The target was a bacterial DUF5069 domain-containing protein. Its binding site was a mostly helical patch where nonpolar side chains lay among charged and polar ones.

Target sequence: MNLDQVKRLAKDLRTDFPRSPAEPLADYAIAARALDKCRAEIAGWQGEYHYDCPLSRLFLDFAGISAEAFKAFVATGASDDEVADWIQEVAVKRDRIDIVRWSNGWREKRLSELDDRLVLHMEDYVQENLPPQSWQRIYRWFDIYDIEEKRIPV

The starting design was an 83-residue minibinder: RRELEERQRRYFRERGSFDEGDPDYQRYLELADDYVHARFIRRLLEYQIRRSAELRRRYREQFEFFRRREERFLEEFLDFLEQ

Structure prediction before any mutation:
Amino acid sequence: MNLDQVKRLAKDLRTDFPRSPAEPLADYAIAARALDKCRAEIAGWQGEYHYDCPLSRLFLDFAGISAEAFKAFVATGASDDEVADWIQEVAVKRDRIDIVRWSNGWREKRLSELDDRLVLHMEDYVQENLPPQSWQRIYRWFDIYDIEEKRIPV
Amino acid sequence: RRELEERQRRYFRERGSFDEGDPDYQRYLELADDYVHARFIRRLLEYQIRRSAELRRRYREQFEFFRRREERFLEEFLDFLEQ
């Protein structure tokens, strides 16, 4: 572990936001966000965010990387570029276009395309955490995160 | 609701494959999107109007708007799935 280097790279998620789930790392959507949460967890700065969560697992499971293996590599103090190179080395081998299609599929995922259980969960989350004036703006799953974290003005 | 789920399962079972360019599948996605969006907003407003009389007065018109919108889109979606 290189805790000092992890802390230099980490965001303090007690007062800041992780990157958008739409933002890629090595062309994988969600991965940049998972990295921010992972670094913050190692640093003890995760606040209310959880690295090993269903959203992070969408990326990790698709890439064929365990949550433990990803965290172990991040703990070395690897930079974004080094993590991206490592993902390309250890992930299930795919043509770049297939990774990009997977990523765009999640970026564009509408509530109507999600499992009903996830939609019900997101309904509970939205009524608790987002202001009523933002609700009609929400069509895509990732809109919820981007509105809450102030990347989309409402 | 249960009827919708059964008709959706039948729709996918009876059709062989779907792609983004298939006009019938694009119509499915539009109808599903309209319905789920209206249902989503109606349910969020319902949580508010159940909390107090004040919130019920504040949101009643919006709730009724999205409730009727949800009903219309559900009917259209069910009709499509019966084709």
């Amino acid at each position: 572990m290189n805790l000092d280097q992890v802390k230099r790279l980490a965001k303090d998620l007690r007062t800041d936001f992780p990157r958008s789930p739409a933002e890629p790392l090595a062309d994988y959507a969600i991965a940049a966000r998972a990295l921010d949460k992972c670094r913050a967890e190692i640093a003890g700065w995760q606040g209310e965010y959880h690295y090993d969560c269903p959203l992070s697992r969408l990326f990790l499971d698709f890439a064929g990387i365990s949550a433990e293996a990803f965290k172990a590599f991040v703990a070395t103090g690897a930079s974004d570029d080094e993590v991206a190179d490592w993902i390309q080395e250890v992930a299930v081998k795919r043509d770049r276009i297939d990774i990009v299609r997977w990523s765009n599929g999640w970026r564009e995922k509408r509530l109507s395309e999600l499992d009903d259980r996830l939609v019900l969960h997101m309904e509970d989350y939205v009524q608790e955490n987002l202001p009523p004036q933002s609700w009609q703006r929400i069509y895509r799953w990732f809109d919820i995160y981007d509105i809450e974290e102030k990347r989309i003005p409402v | 609701r249960r009827e919708l789920e059964e008709r959706q399962r039948r729709y996918f079972r009876e059709r062989g494959s779907f792609d983004e360019g298939d006009p019938d599948y694009q119509r499915y996605l539009e109808l599903a999107d309209d319905y789920v969006h209206a249902r989503f907003i109606r349910r969020l407003l319902e949580y508010q109007i159940r909390r107090s009389a004040e919130l019920r007065r504040r949101y009643r018109e919006q709730f009724e708007f999205f409730r009727r919108r949800e009903e219309r889109f559900l009917e259209e979606f069910l009709d499509f799935l019966e084709q």

The binder's second helix supplied most of the interface. Every structure here was computed, and every change in binding is a model's assessment of the interface rather than a measurement. Each round made substitutions in the parent, the best binder so far.

Round 1 combined His37Met, Arg43Asn and Tyr59Trp. His37 had hydrogen-bonded to the backbone of target Gln136 and rested against Tyr139, Arg43 had formed a salt bridge with target Glu123, and Tyr59 had grazed target Pro132. Predicted binding was weaker than the parent's. No reliable binding mode emerged, perhaps because two polar links were removed together.

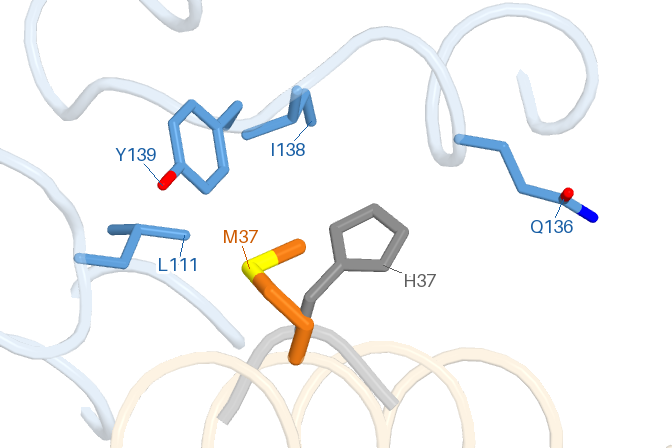
His37Met near target Leu111, Gln136, Ile138 and Tyr139, with the old side chain gray, the new one orange and target residues blue. These views use one predicted model apiece and draw its polar contacts as dashes; the discussion ignores those that don't recur across predictions.

Round 2 paired Ile41Thr with Phe66Tyr. Ile41 had lain against target Trp135 and Gln136, and Phe66, in the third helix, against Gln136. Bearing these substitutions, the binder was predicted to bind less strongly. Its placement was uncertain, and neither change could be singled out.

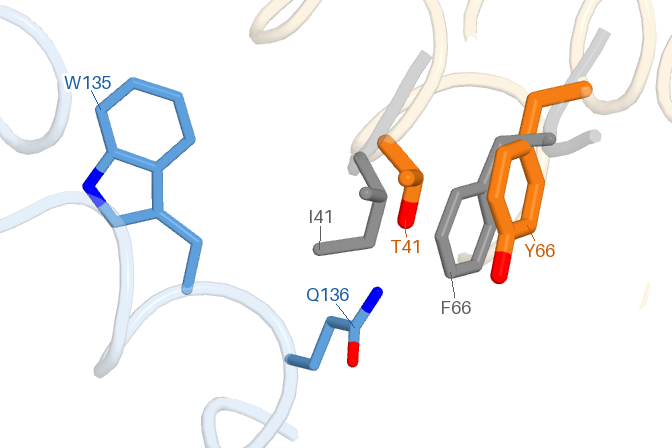
Ile41Thr and Phe66Tyr beside target Trp135 and Gln136.

Round 3 brought His37Leu, Arg43Tyr and Leu44Tyr. His37 and Arg43 had held target Gln136 and Glu123, while Leu44 had nestled among target Glu123, Val126, Gln127 and Trp135. Introducing them loosened modelled binding. Lost polar bonds or crowding by two new rings may explain why no clear pose remained.

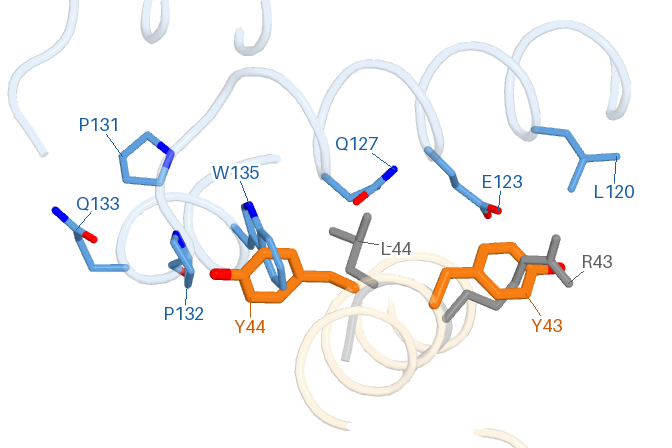
Leu44Tyr and Arg43Tyr, overlaid on the parent's pose, near target Glu123, Gln127 and Trp135.

Round 4 tested Phe40Trp. Midway along the second helix, Phe40 had contacted target Leu111, Glu123, Val126 and Ile138. The variant was expected to bind less strongly. It could not be placed reliably, suggesting that the larger indole fitted this mostly nonpolar patch poorly.

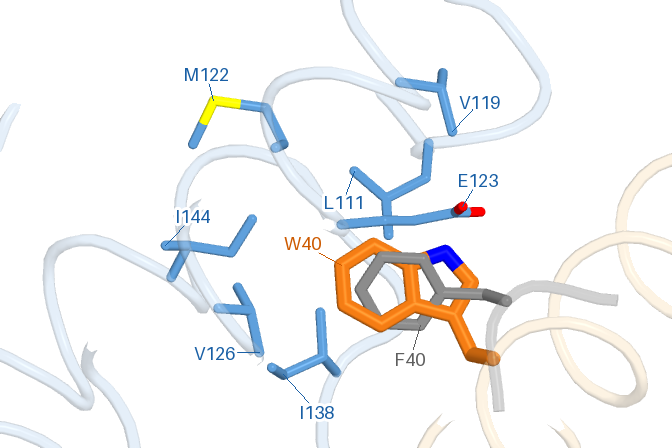
Phe40Trp among target Leu111, Glu123, Val126 and Ile138.

Round 5 joined Phe40Glu, at that same patch, with Gln48Thr, whose glutamine had leaned on target Trp135. Computed binding underperformed the parent's. The complex was poorly defined, plausibly because a carboxylate is costly to bury beside nonpolar residues and target Glu123.

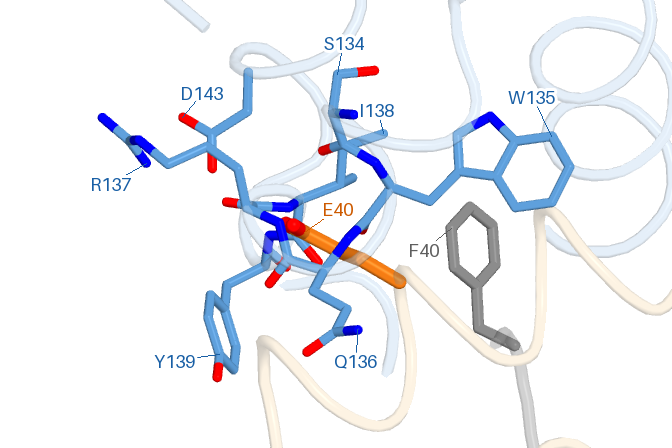
Phe40Glu, overlaid on the parent's pose, with target Trp135, Gln136, Ile138 and Tyr139.

Round 6 made Leu45Gln, replacing a leucine that had touched target Trp135. The predicted verdict was weakened binding relative to the parent. No dependable pose was found, and a polar amide probably suited the indole less well than leucine.

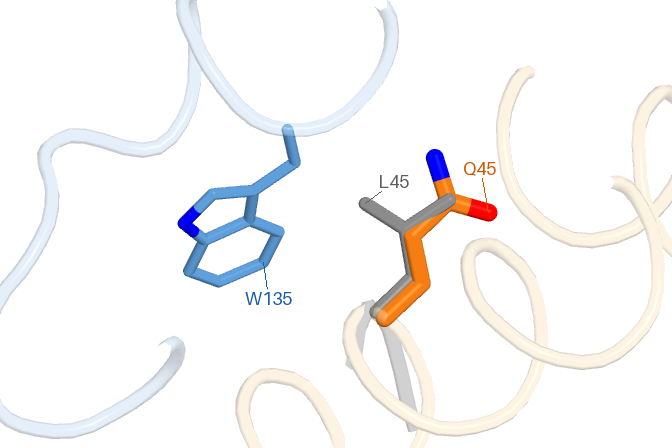
Leu45Gln beside target Trp135.

Round 7 combined Asp33Tyr and Phe66Asn. Asp33 had formed a salt bridge with target Arg110, and Phe66 had met target Gln136. Binding was computed to be weaker than the parent's. The arrangement was unresolved, and losing either the charge pair or the ring could have contributed.

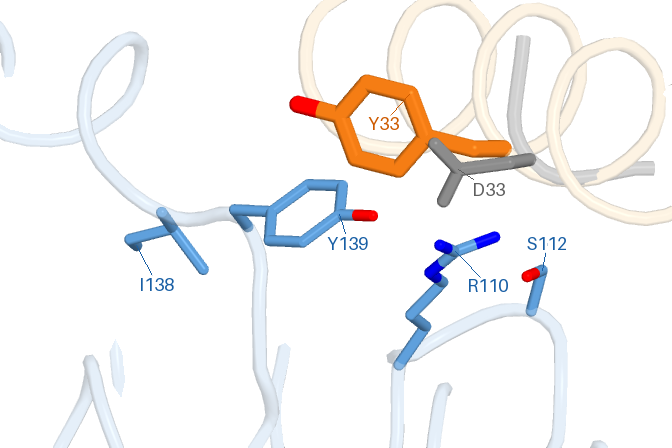
Asp33Tyr near target Arg110, Ser112, Ile138 and Tyr139.

Round 8 tried Leu45Gly at the contact with target Trp135. With this substitution, the binder bound less strongly in the prediction. It had no convincing placement. Glycine offers no side chain and destabilizes helices, and together with Leu45Gln this suggested that nonpolar contact mattered here.

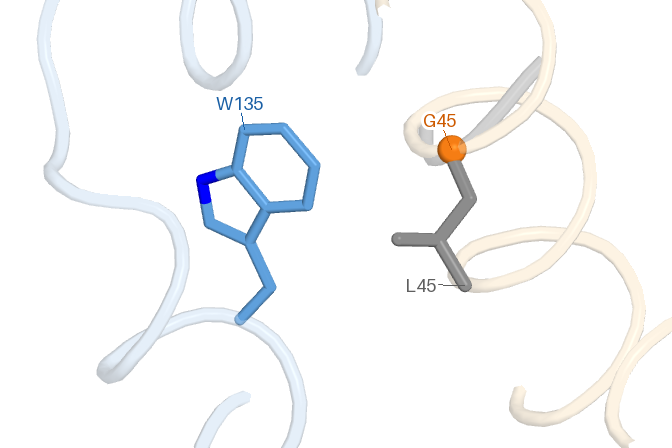
Leu45Gly beside target Trp135.

Round 9 paired Glu5Arg with Ile41Asn. Glu5, in the first helix, had sat near the like charge of target Asp116, and Ile41 against target Trp135 and Gln136. Introducing both gave far tighter predicted binding, and the variant became the parent. Arg5 only brushed Asp116, while Asn41 lay against Gln136 and hydrogen-bonded to its backbone. Binder Arg39 lost its salt bridge to Asp116, and Phe66 eased away from Gln136. Relieved repulsion and the new hydrogen bond may both have helped, but their effects were not separated.

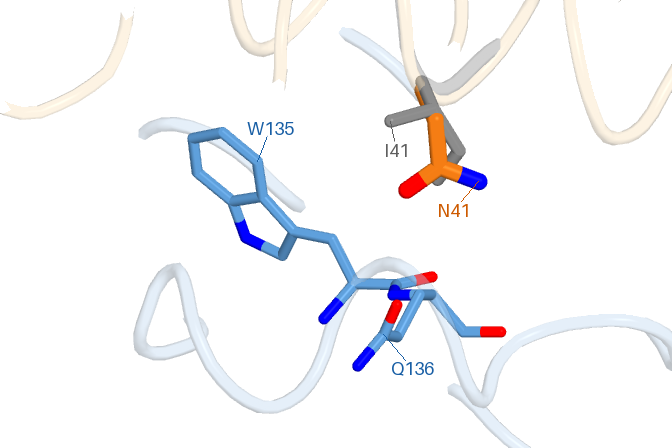
Ile41Asn beside target Trp135 and Gln136.

Round 10 brought Asp33Phe, Leu44Ser and Tyr59Trp. Asp33 had paired with target Arg110, Leu44 had sat by target Val126 and Trp135, and Tyr59 had rested on target Pro132. The variant was expected to bind far less strongly. No clear pose survived, possibly because a salt bridge and central nonpolar packing disappeared together.

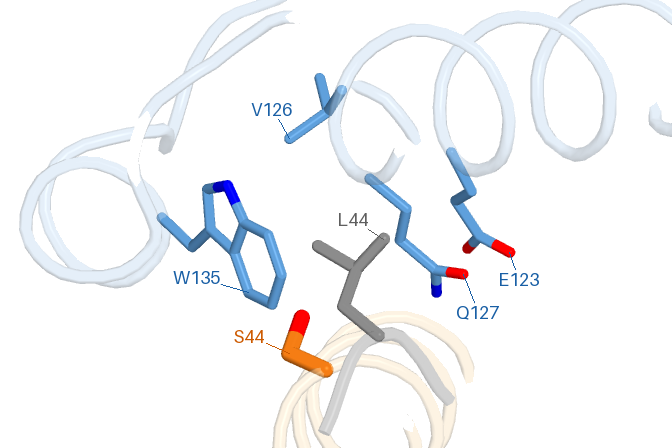
Leu44Ser among target Glu123, Val126, Gln127 and Trp135.

Round 11 tested Gln62Ser in the third helix, where the glutamine had skimmed target Gln136. Modelled binding outperformed the parent's, and the substitution was carried forward. Ser62 made no persistent contact with the target, so the contacts did not explain the gain.

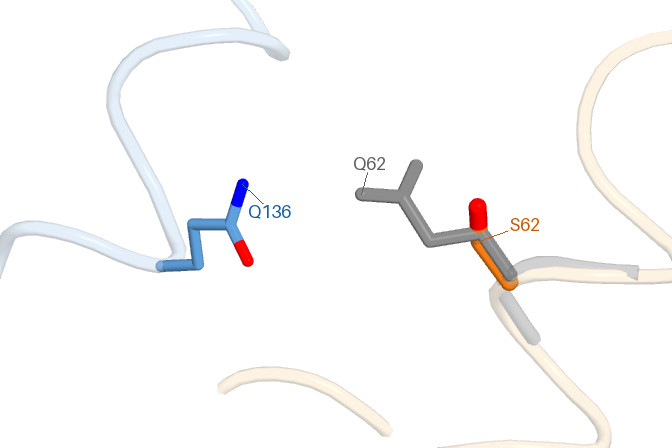
Gln62Ser near target Gln136.

Round 12 made Phe66Leu, replacing a ring that by then only grazed target Gln136. The predicted verdict was greatly weakened binding. The binder could not be placed with confidence. So faint a contact hardly explained this, although the ring may have supported the binder's own fold.

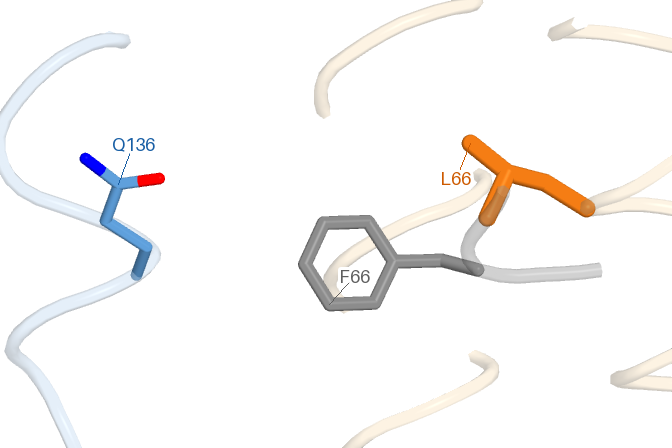
Phe66Leu near target Gln136.

Round 13 combined Arg1Leu and Phe40Glu. The terminal Arg1 had lacked a steady target partner, whereas Phe40 had occupied the patch around target Leu111 and Ile138. Predicted binding was far weaker than the parent's. The pose was uncertain, and as in round 5 burying a charge was the likelier cause, though Phe40Glu was never tested alone.

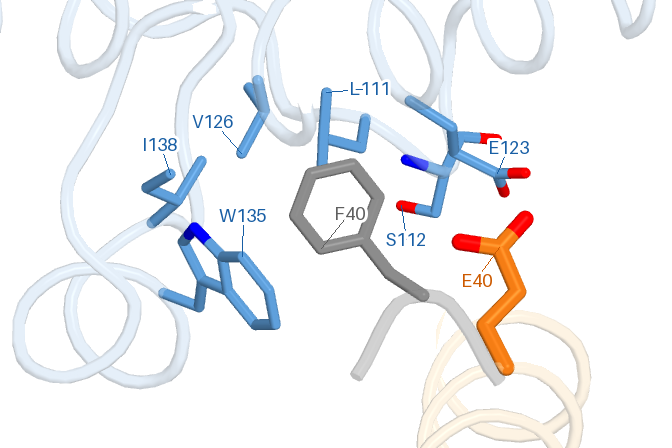
Phe40Glu, overlaid on the parent's pose, among target Leu111, Glu123, Val126 and Ile138.

Round 14 paired Asp33Tyr with Leu44Val. Asp33 had bridged to target Arg110, and Leu44, besides its packing, had made a backbone hydrogen bond to target Gln127. Carrying both, the binder was modelled to bind far less strongly. No reliable complex emerged. Valine is shorter than leucine and less suited to helices, which may have compounded the lost charge pair.

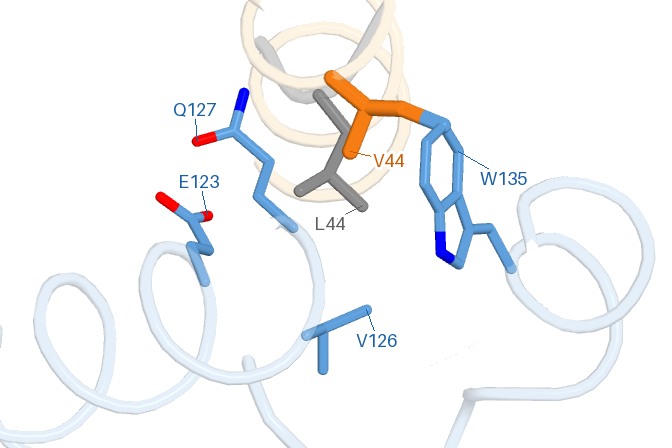
Leu44Val among target Glu123, Val126, Gln127 and Trp135.

Round 15 brought His37Phe, Leu44Pro and Tyr59His. His37 had hydrogen-bonded to target Gln136 and Tyr139, Leu44 had engaged target Gln127 and its neighbours, and Tyr59 had touched target Pro132. Introducing them gave far looser computed binding. The placement was unresolved, and proline probably distorted the main helix while phenylalanine could not replace histidine's hydrogen bonds.

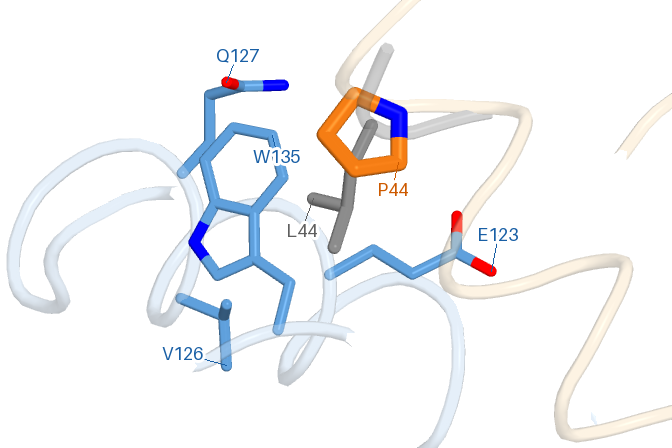
Leu44Pro, overlaid on the parent's pose, among target Glu123, Val126, Gln127 and Trp135.

Round 16 tested His37Ile alone, at the contact with target Gln136 and Tyr139. The variant was expected to bind far less strongly. It had no trustworthy pose. Like methionine, leucine and phenylalanine before it, isoleucine lacked the ring nitrogens, suggesting that their hydrogen bonds mattered.

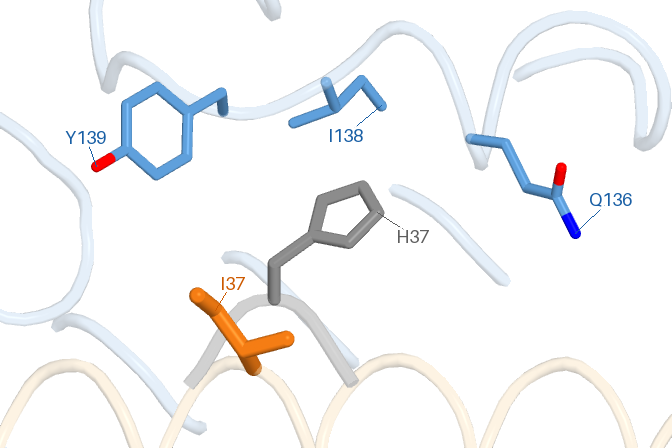
His37Ile beside target Gln136, Ile138 and Tyr139.

Round 17 combined Leu29Arg and Asp34Leu in the second helix with Ser62Arg in the third. None of the old residues had consistently touched the target. Predicted binding outperformed the parent's, and all three were kept. Arg29 formed a salt bridge with target Glu113, despite lying near the like charge of target Arg110. Arg62 hydrogen-bonded to the backbone of target Pro132, while Leu34 found no steady partner. The new polar links plausibly extended the interface at both ends, though no single substitution could be credited.

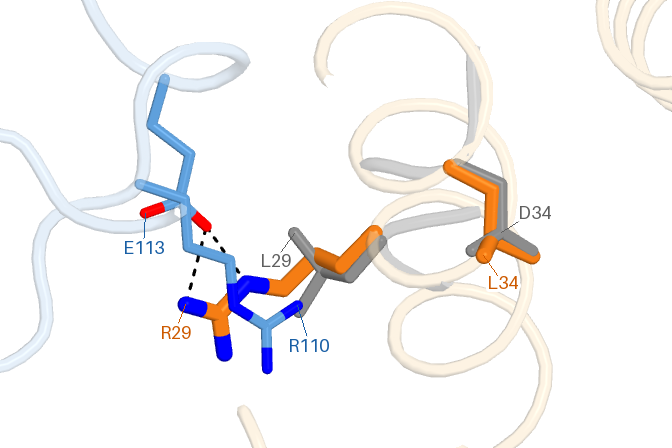
Leu29Arg and Asp34Leu with target Arg110 and Glu113.

The round 17 variant was the best overall, with far stronger predicted binding than the start. It carried Glu5Arg, Leu29Arg, Asp34Leu, Ile41Asn and, by way of serine, Gln62Arg. In this complex Arg5 formed a salt bridge with target Asp116, while Asp33 touched target Arg110 without its earlier bridge.

Final sequence: RRELRERQRRYFRERGSFDEGDPDYQRYRELADLYVHARFNRRLLEYQIRRSAELRRRYRERFEFFRRREERFLEEFLDFLEQ

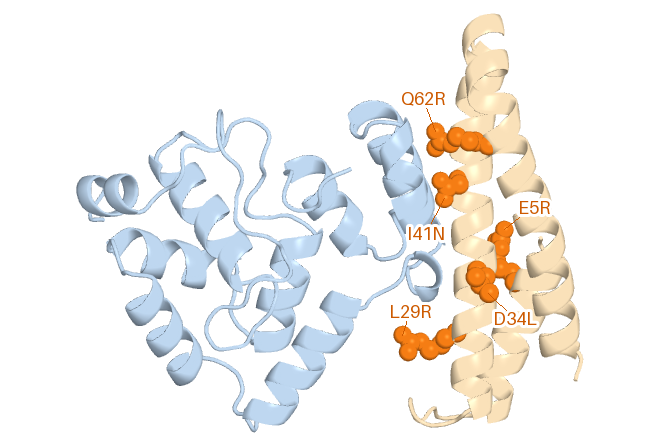
The final complex, with the target pale blue, the binder pale orange and side chains that differ from the start as orange spheres.

Overall, the predictions favored an intact second helix with a closely fitted nonpolar centre: Phe40 against target Leu111, Val126 and Ile138, Leu44 against target Val126 and Trp135, and Leu45 against that same tryptophan. Around it they favored hydrogen-bonding side chains, with His37 and Asn41 reaching the backbone of target Gln136 and Arg62 that of target Pro132. Binder arginines at 5, 29 and 43 matched target Asp116, Glu113 and Glu123, although the evidence for these, and for Asn41 and Arg62, came from combined substitutions. The predictions disfavored nonpolar replacements for His37, extra bulk or negative charge at 40, glutamine or glycine at 45, and every variant that replaced Asp33, Leu44 or Phe66.